# Minibinder variants against sirohydrochlorin chelatase

Target, sirohydrochlorin chelatase from Cyanophyceae: MMSAYLLVSHGSRDPRPQVAMEELGQLVSAQLGNGKHLVGIAALELQPQPLYQQIQDFAGVALREGVKSLEIVPVFLLPGVHVMADIPEQIALAQQALGEDIIIHQHPHLGSHGDLVTLLSQQMATIPAETTILLAHGSRRPGSLEPIETIAAQLGAVTAYWAVAPSLESRIQALVAAGQTKVAILPYFLFTGGITDAIALSIERLKLQFPTVTFQLAAPLGASRELAEIIGDLLTSPLVETQGILN

Starting 69-residue binder: MVRVRKKKDEDGTYYDVEILVKGVYIFQRFRTDESLIDSMKRHLTPEQFEEFLKKFEENPENLDVYFDN

This is the structural model for those sequences.
Amino acid sequence: MMSAYLLVSHGSRDPRPQVAMEELGQLVSAQLGNGKHLVGIAALELQPQPLYQQIQDFAGVALREGVKSLEIVPVFLLPGVHVMADIPEQIALAQQALGEDIIIHQHPHLGSHGDLVTLLSQQMATIPAETTILLAHGSRRPGSLEPIETIAAQLGAVTAYWAVAPSLESRIQALVAAGQTKVAILPYFLFTGGITDAIALSIERLKLQFPTVTFQLAAPLGASRELAEIIGDLLTSPLVETQGILN
Amino acid sequence: MVRVRKKKDEDGTYYDVEILVKGVYIFQRFRTDESLIDSMKRHLTPEQFEEFLKKFEENPENLDVYFDN
Repeated sequence: MMSAYLLVSHGSRDPRPQVAMEELGQLVSAQLGNGKHLVGIAALELQPQPLYQQIQDFAGVALREGVKSLEIVPVFLLPGVHVMADIPEQIALAQQALGEDIIIHQHPHLGSHGDLVTLLSQQMATIPAETTILLAHGSRRPGSLEPIETIAAQLGAVTAYWAVAPSLESRIQALVAAGQTKVAILPYFLFTGGITDAIALSIERLKLQFPTVTFQLAAPLGASRELAEIIGDLLTSPLVETQGILN
Repeated sequence: MVRVRKKKDEDGTYYDVEILVKGVYIFQRFRTDESLIDSMKRHLTPEQFEEFLKKFEENPENLDVYFDN
């Protein structure tokens, strides 16, 4: 039985996230195996076509292969407006256009998978440090930091944010004042891009400010075999039955 | 665009197929010659499929073929 799987990312002007998504799609295809799967990649923004059209184009290929359902995973670390509203809206438009020819199922976003914390913990364990900082973008939107704070607690890490308080610099200042000399920074970002470049530069400046402290910046999650396994698990796991949906 | 590459792993020979349709990248992997050929017949024009079959037979070890949109 053939299945069709679509990985949906944010989109980026930087070519590195697109290259990483292509690599990730190929890794997912390899993991799922054996000619019975189509794995496509699409992006919500900054593409020649809107997402609903990308979904329809992918569905056209799937229908030629006889596939009657399409499984979508949002490749996002956090359940923001894109995951909770924009992607469902685009899926509804595509579903309406496709009618009953193919049924589209949206799976939980990547960041919701419990093995992501396991992957981050394994990455953290490879870097000897007195304290690990989980560094995320951050947002002023109420409640937006709670998922990151939850992950940090599970890791035994402290948080810092690029766009809001507490900043990376303020956390470093506090840790240095507490006598710490070995700090790891674990970026909660999928791919290398402009912001992670800026983070790396910021850390180089902090090394100059605090020459007695060892700083180690981990790579972003990236297109890895481990991440592809998590995506494959999301795509192939049974959907949670819609309890309490009364029609 | 359609690209087909023959590869090997511990389980034997396989084919990686990459398809690009209006900016959407699509990946498939095939473990048998029959399944690859059947899929290529569905995705390629008759002229491209004839060329694919020729290259498939001529390149038993290092198949790497590419077709534009």

The binder's third strand paired with the target strand carrying V39 and I41. Its side chains met one target helix at E22, G25 and Q26, and another at F58 and V61. All structures were modeled, so every binding effect here is a prediction rather than a measurement.

## 1. F27R and Q28L

On the third strand, binder F27 lay against target E22, G25 and Q26, and binder Q28 against target L38. When introduced together, F27R and Q28L severely impaired predicted binding. No reliable pose emerged, and neither replacement could be blamed individually.

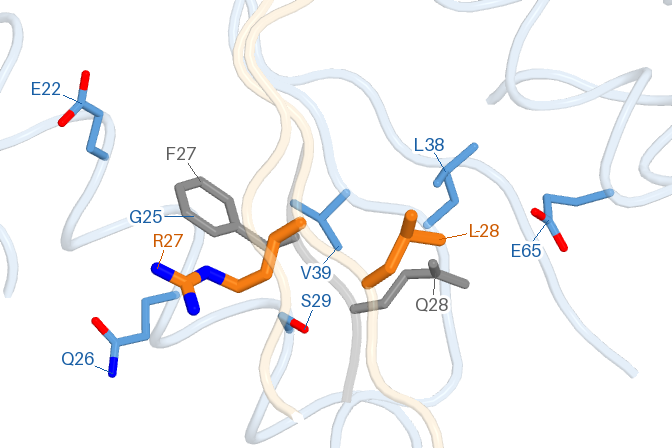
F27R and Q28L near target G25, Q26 and L38, with old side chains gray, new ones orange and target residues blue. Throughout, dashed lines are the polar contacts of just the one model drawn; the description keeps to bonds found in a majority of the models.

## 2. F27S

F27S alone replaced the same ring, whose backbone hydrogen-bonded to target V39. With serine present, the modeled hold loosened sharply. The binder had no dependable placement, suggesting that this position needed nonpolar bulk.

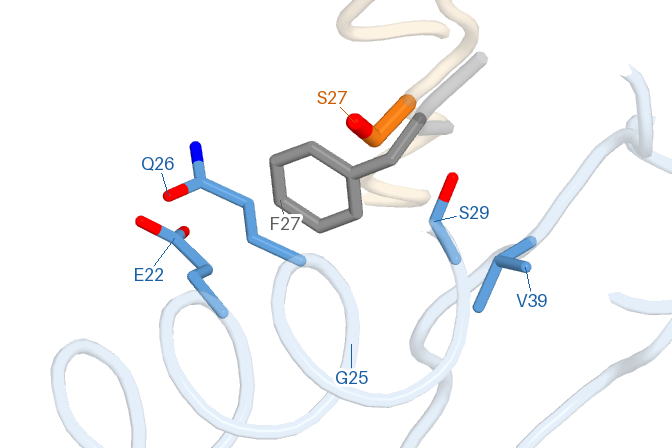
F27S near target E22, G25, Q26 and V39.

## 3. Q28E and F30A

These replacements changed the binder's contacts with target L38 and G35, respectively. Due to the pair, the predicted interaction was badly undermined. E28 only grazed the target, A30 made no lasting contact, and binder R29 lost its backbone bond to target G35. This end of the strand may have come loose.

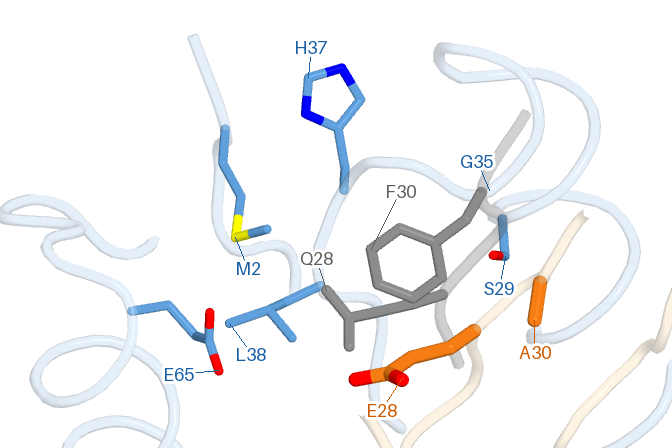
Q28E and F30A near target G35 and L38.

## 4. I26W and S39A

Binder I26 nestled against target L38, F58 and V61, while S39, on the binder's first helix, brushed target E65. I26W with S39A yielded a binder predicted to grip less firmly than the start. W26 kept F58 and V61 but lost L38, A39 had no stable partner, and the pose shifted, perhaps to accommodate the large ring.

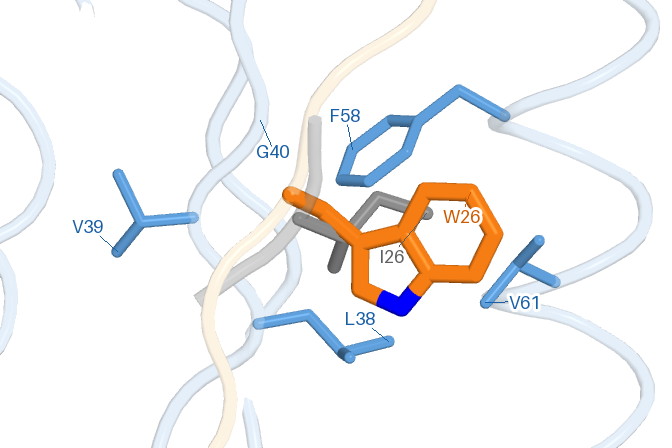
I26W near target L38, F58 and V61.

## 5. I26L and S39R

The same positions, facing the target's nonpolar patch and E65, became leucine and arginine. This left a far weaker predicted binder. Without a credible pose, the contacts offered no explanation.

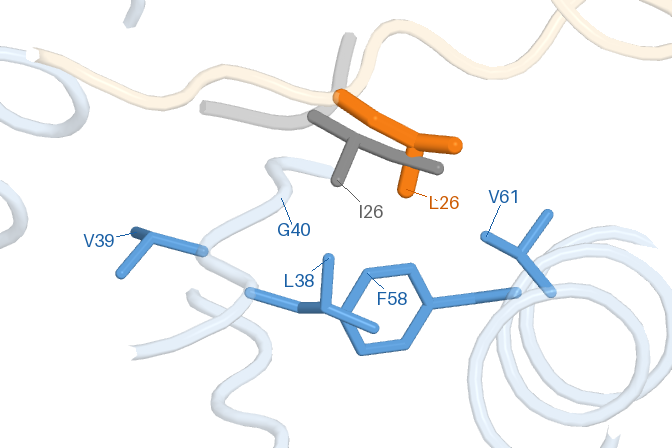
I26L near target L38, F58 and V61.

## 6. F30L

Binder F30 rested on target G35. When introduced, F30L had essentially no effect on predicted binding, and the starting design remained the current lead. L30 had no persistent contact, so the ring seemed dispensable, although a new hydrogen bond from binder D16 to target Q26 may have compensated.

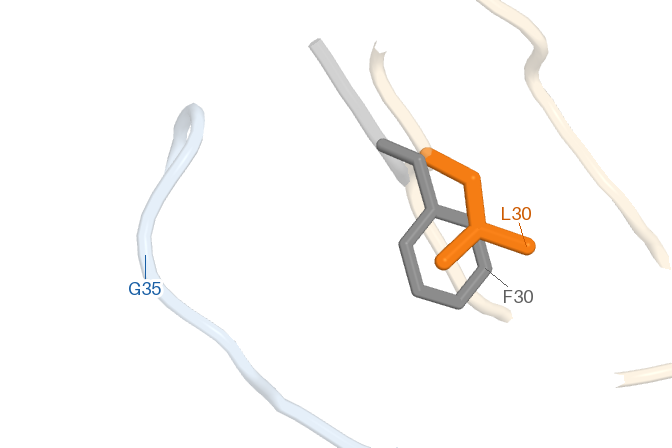
F30L beside target G35.

## 7. F27V

F27V replaced the ring lying on target E22, G25 and Q26. With valine present, the modeled hold tightened, and this variant became the current lead. V27 kept the backbone bond to target V39 and packed against G25, Q26, V39 and I41. Binder loop residues D9 and E10 gained salt bridges to target R225. Valine, compact and well suited to strands, probably let the binder settle differently while supplying the nonpolar surface serine lacked.

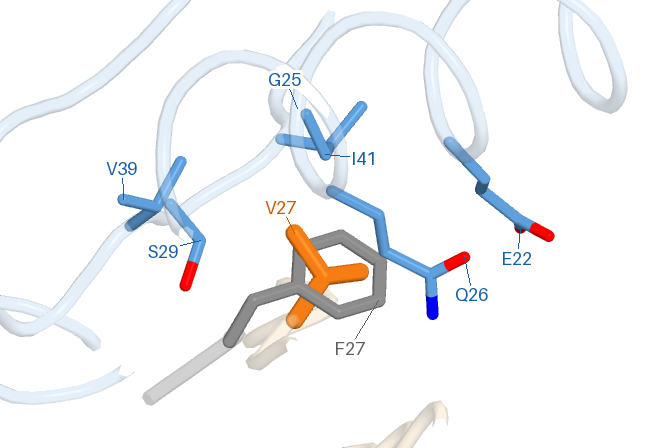
F27V among target G25, Q26, V39 and I41.

## 8. V21I and V27F

V21, on the binder's second strand, touched target V61, and binder V27 sat between the target's helix and strand. Due to V21I and V27F, the predicted interaction was greatly undermined. I21 only skimmed target V61 and R64, F27 reached target E22 again, and the R225 bridges vanished. This agreed with variant 7, though I21 may have contributed.

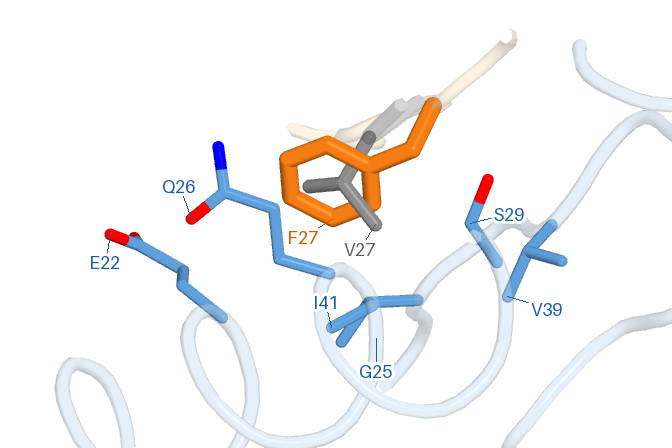
V27F near target E22, G25, Q26 and I41.

## 9. G23M and Y25D

Binder loop residue G23 lay loosely by target Q49, Q54 and D57, and binder Y25 shared a backbone bond with target I41. G23M with Y25D yielded a much less firm predicted grip than the current lead's. M23 met target P48 and Q49, while D25 kept the backbone bond but approached target E22. Charge repulsion or loss of the flexible glycine could have been responsible.

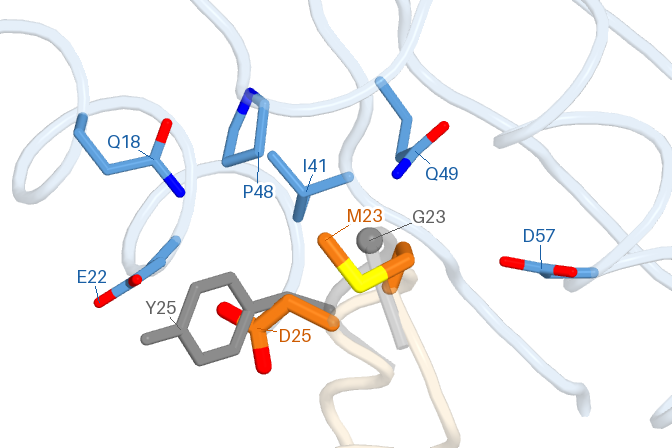
Y25D and G23M near target E22, I41, P48 and Q49.

## 10. D9E

Binder D9 formed a salt bridge with target R225. D9E left a weaker predicted binder. E9 found no steady partner, and binder E10 lost its bridge too, suggesting that side-chain length mattered as well as charge.

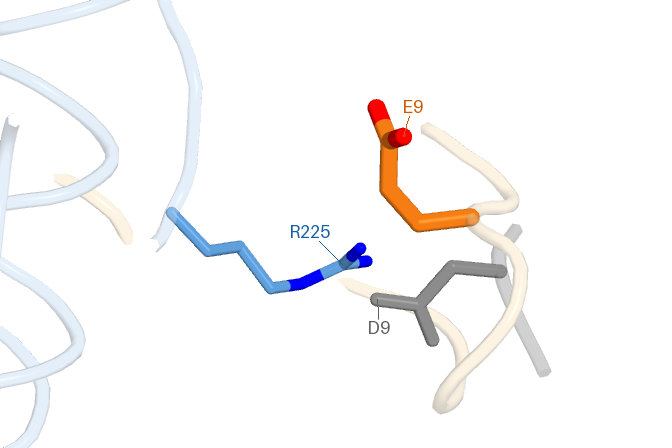
D9E near target R225.

## 11. K22I

Binder loop residue K22 leaned on target D57. When introduced, K22I strongly impaired predicted binding. I22 made only glancing contact with target Q49 and D57, perhaps lacking lysine's reach and complementary charge.

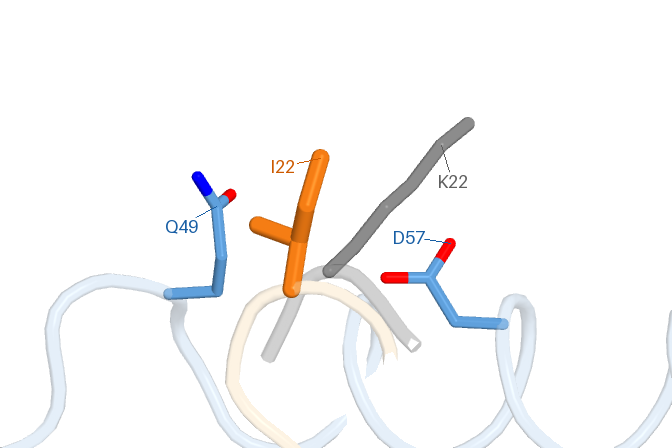
K22I near target Q49 and D57.

## 12. K22D

K22D reversed the charge beside target D57. With aspartate present, the modeled hold loosened greatly. D22 ended up against target Q26, implying a different pose. Both replacements at this position fit a preference for a long, positive side chain.

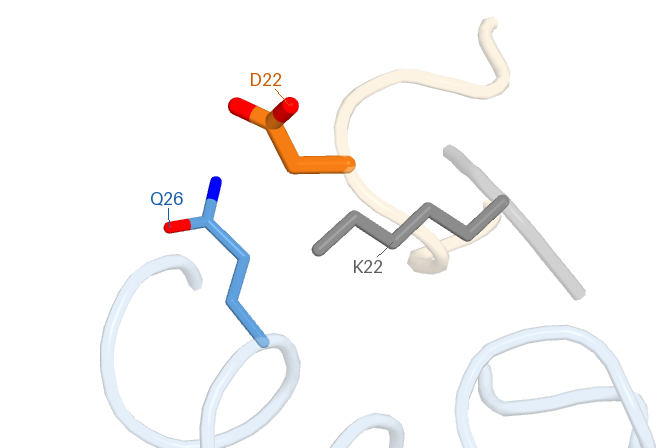
K22D near target Q26, with the old binder laid onto the new pose.

## 13. E18Y and R29F

E18, on the binder's second strand, sat near the like-charged target E22. Binder R29 bridged to target E23 and bonded with S29 and G35, among other contacts. Due to E18Y and R29F, the predicted interaction was heavily undermined. Y18 packed on target E22 and Q26, and F29 on target A30, N34 and G35. Losing the arginine's polar contacts may have outweighed this packing.

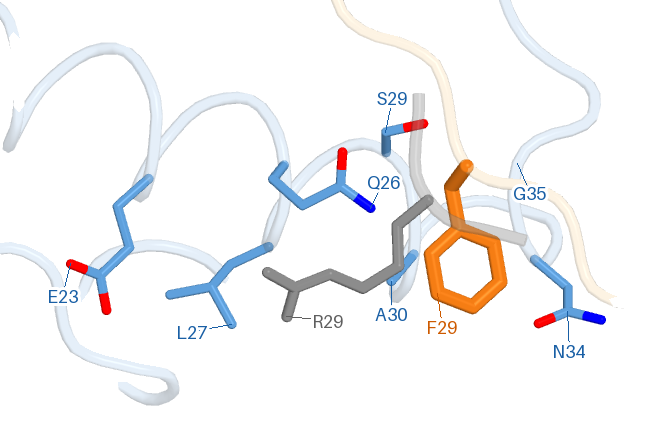
R29F near target E23, S29, A30 and G35.

## 14. E18Y and Y25Q

Binder E18 faced target E22, and binder Y25 held target I41 through its backbone. E18Y with Y25Q yielded a firmer predicted grip and became the current lead. Y18 packed on target E22, which gained a salt bridge from binder R3. Q25 kept the backbone pairing and added hydrogen bonds to target Q18 and the I41 backbone. Relieved repulsion and added bonding probably helped, though neither replacement was tested alone. The result also pointed to R29F as the liability in variant 13.

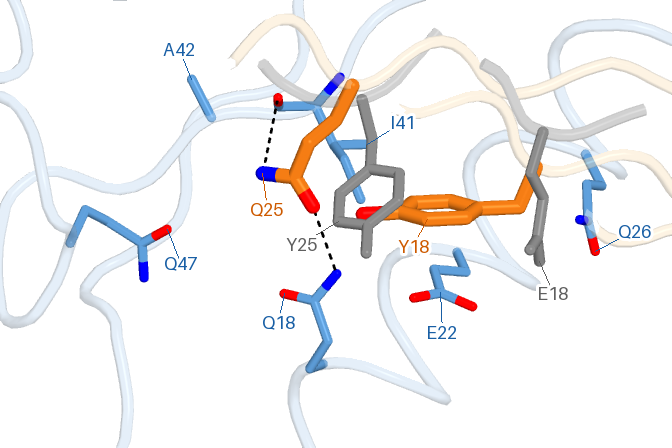
Y25Q and E18Y near target Q18, E22 and I41.

## 15. Y18Q

Binder Y18 lay against target E22. Y18Q left a weaker predicted binder. The glutamine hydrogen-bonded to E22, but binder R3 lost its bridge there. Neutrality alone seemed insufficient, and the ring's packing probably mattered.

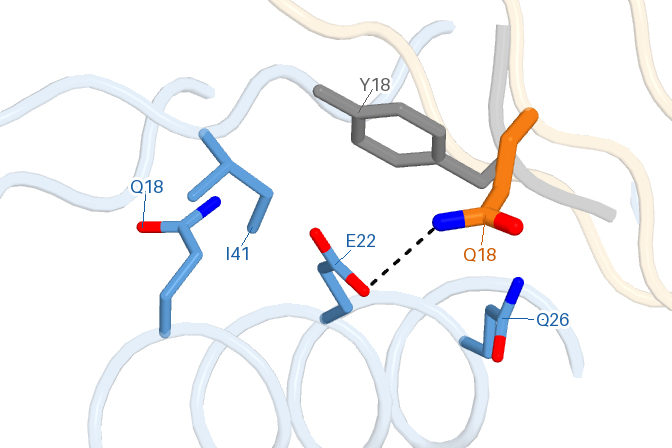
Y18Q near target E22 and Q26.

## What the target wants

Variant 14, carrying E18Y, Y25Q and F27V, was the best overall, with a confidently modeled interface and far better predicted binding than the start.

Final binder: MVRVRKKKDEDGTYYDVYILVKGVQIVQRFRTDESLIDSMKRHLTPEQFEEFLKKFEENPENLDVYFDN

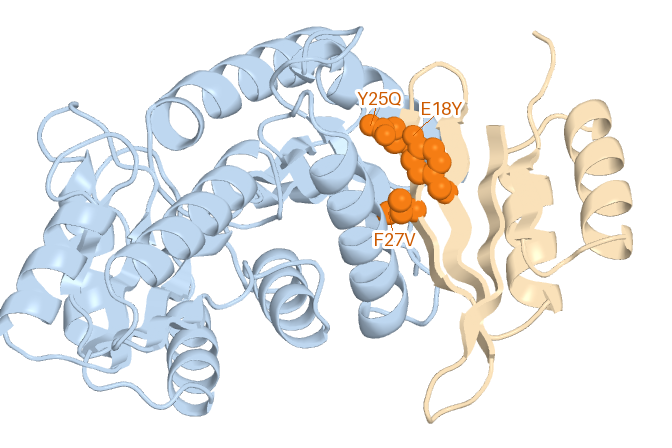
The final complex, with the target pale blue, the binder pale orange and changed side chains as orange spheres.

The predictions favored a binder strand paired with target V39 and I41, with compact, nonpolar V27, hydrogen-bonding Q25, and I26 against target L38. Around it, they favored aromatic Y18 and positive R3 at target E22, acidic D9 and E10 at target R225, and R42 at target E65. Binder R29 appeared worth keeping, as did K22, although its D57 contact was absent from the final model. Binder position 30 tolerated leucine.

The predictions argued against serine or a bulky ring at binder position 27, a longer acid at 9, isoleucine or aspartate at 22 and, less certainly, acidic side chains facing target E22.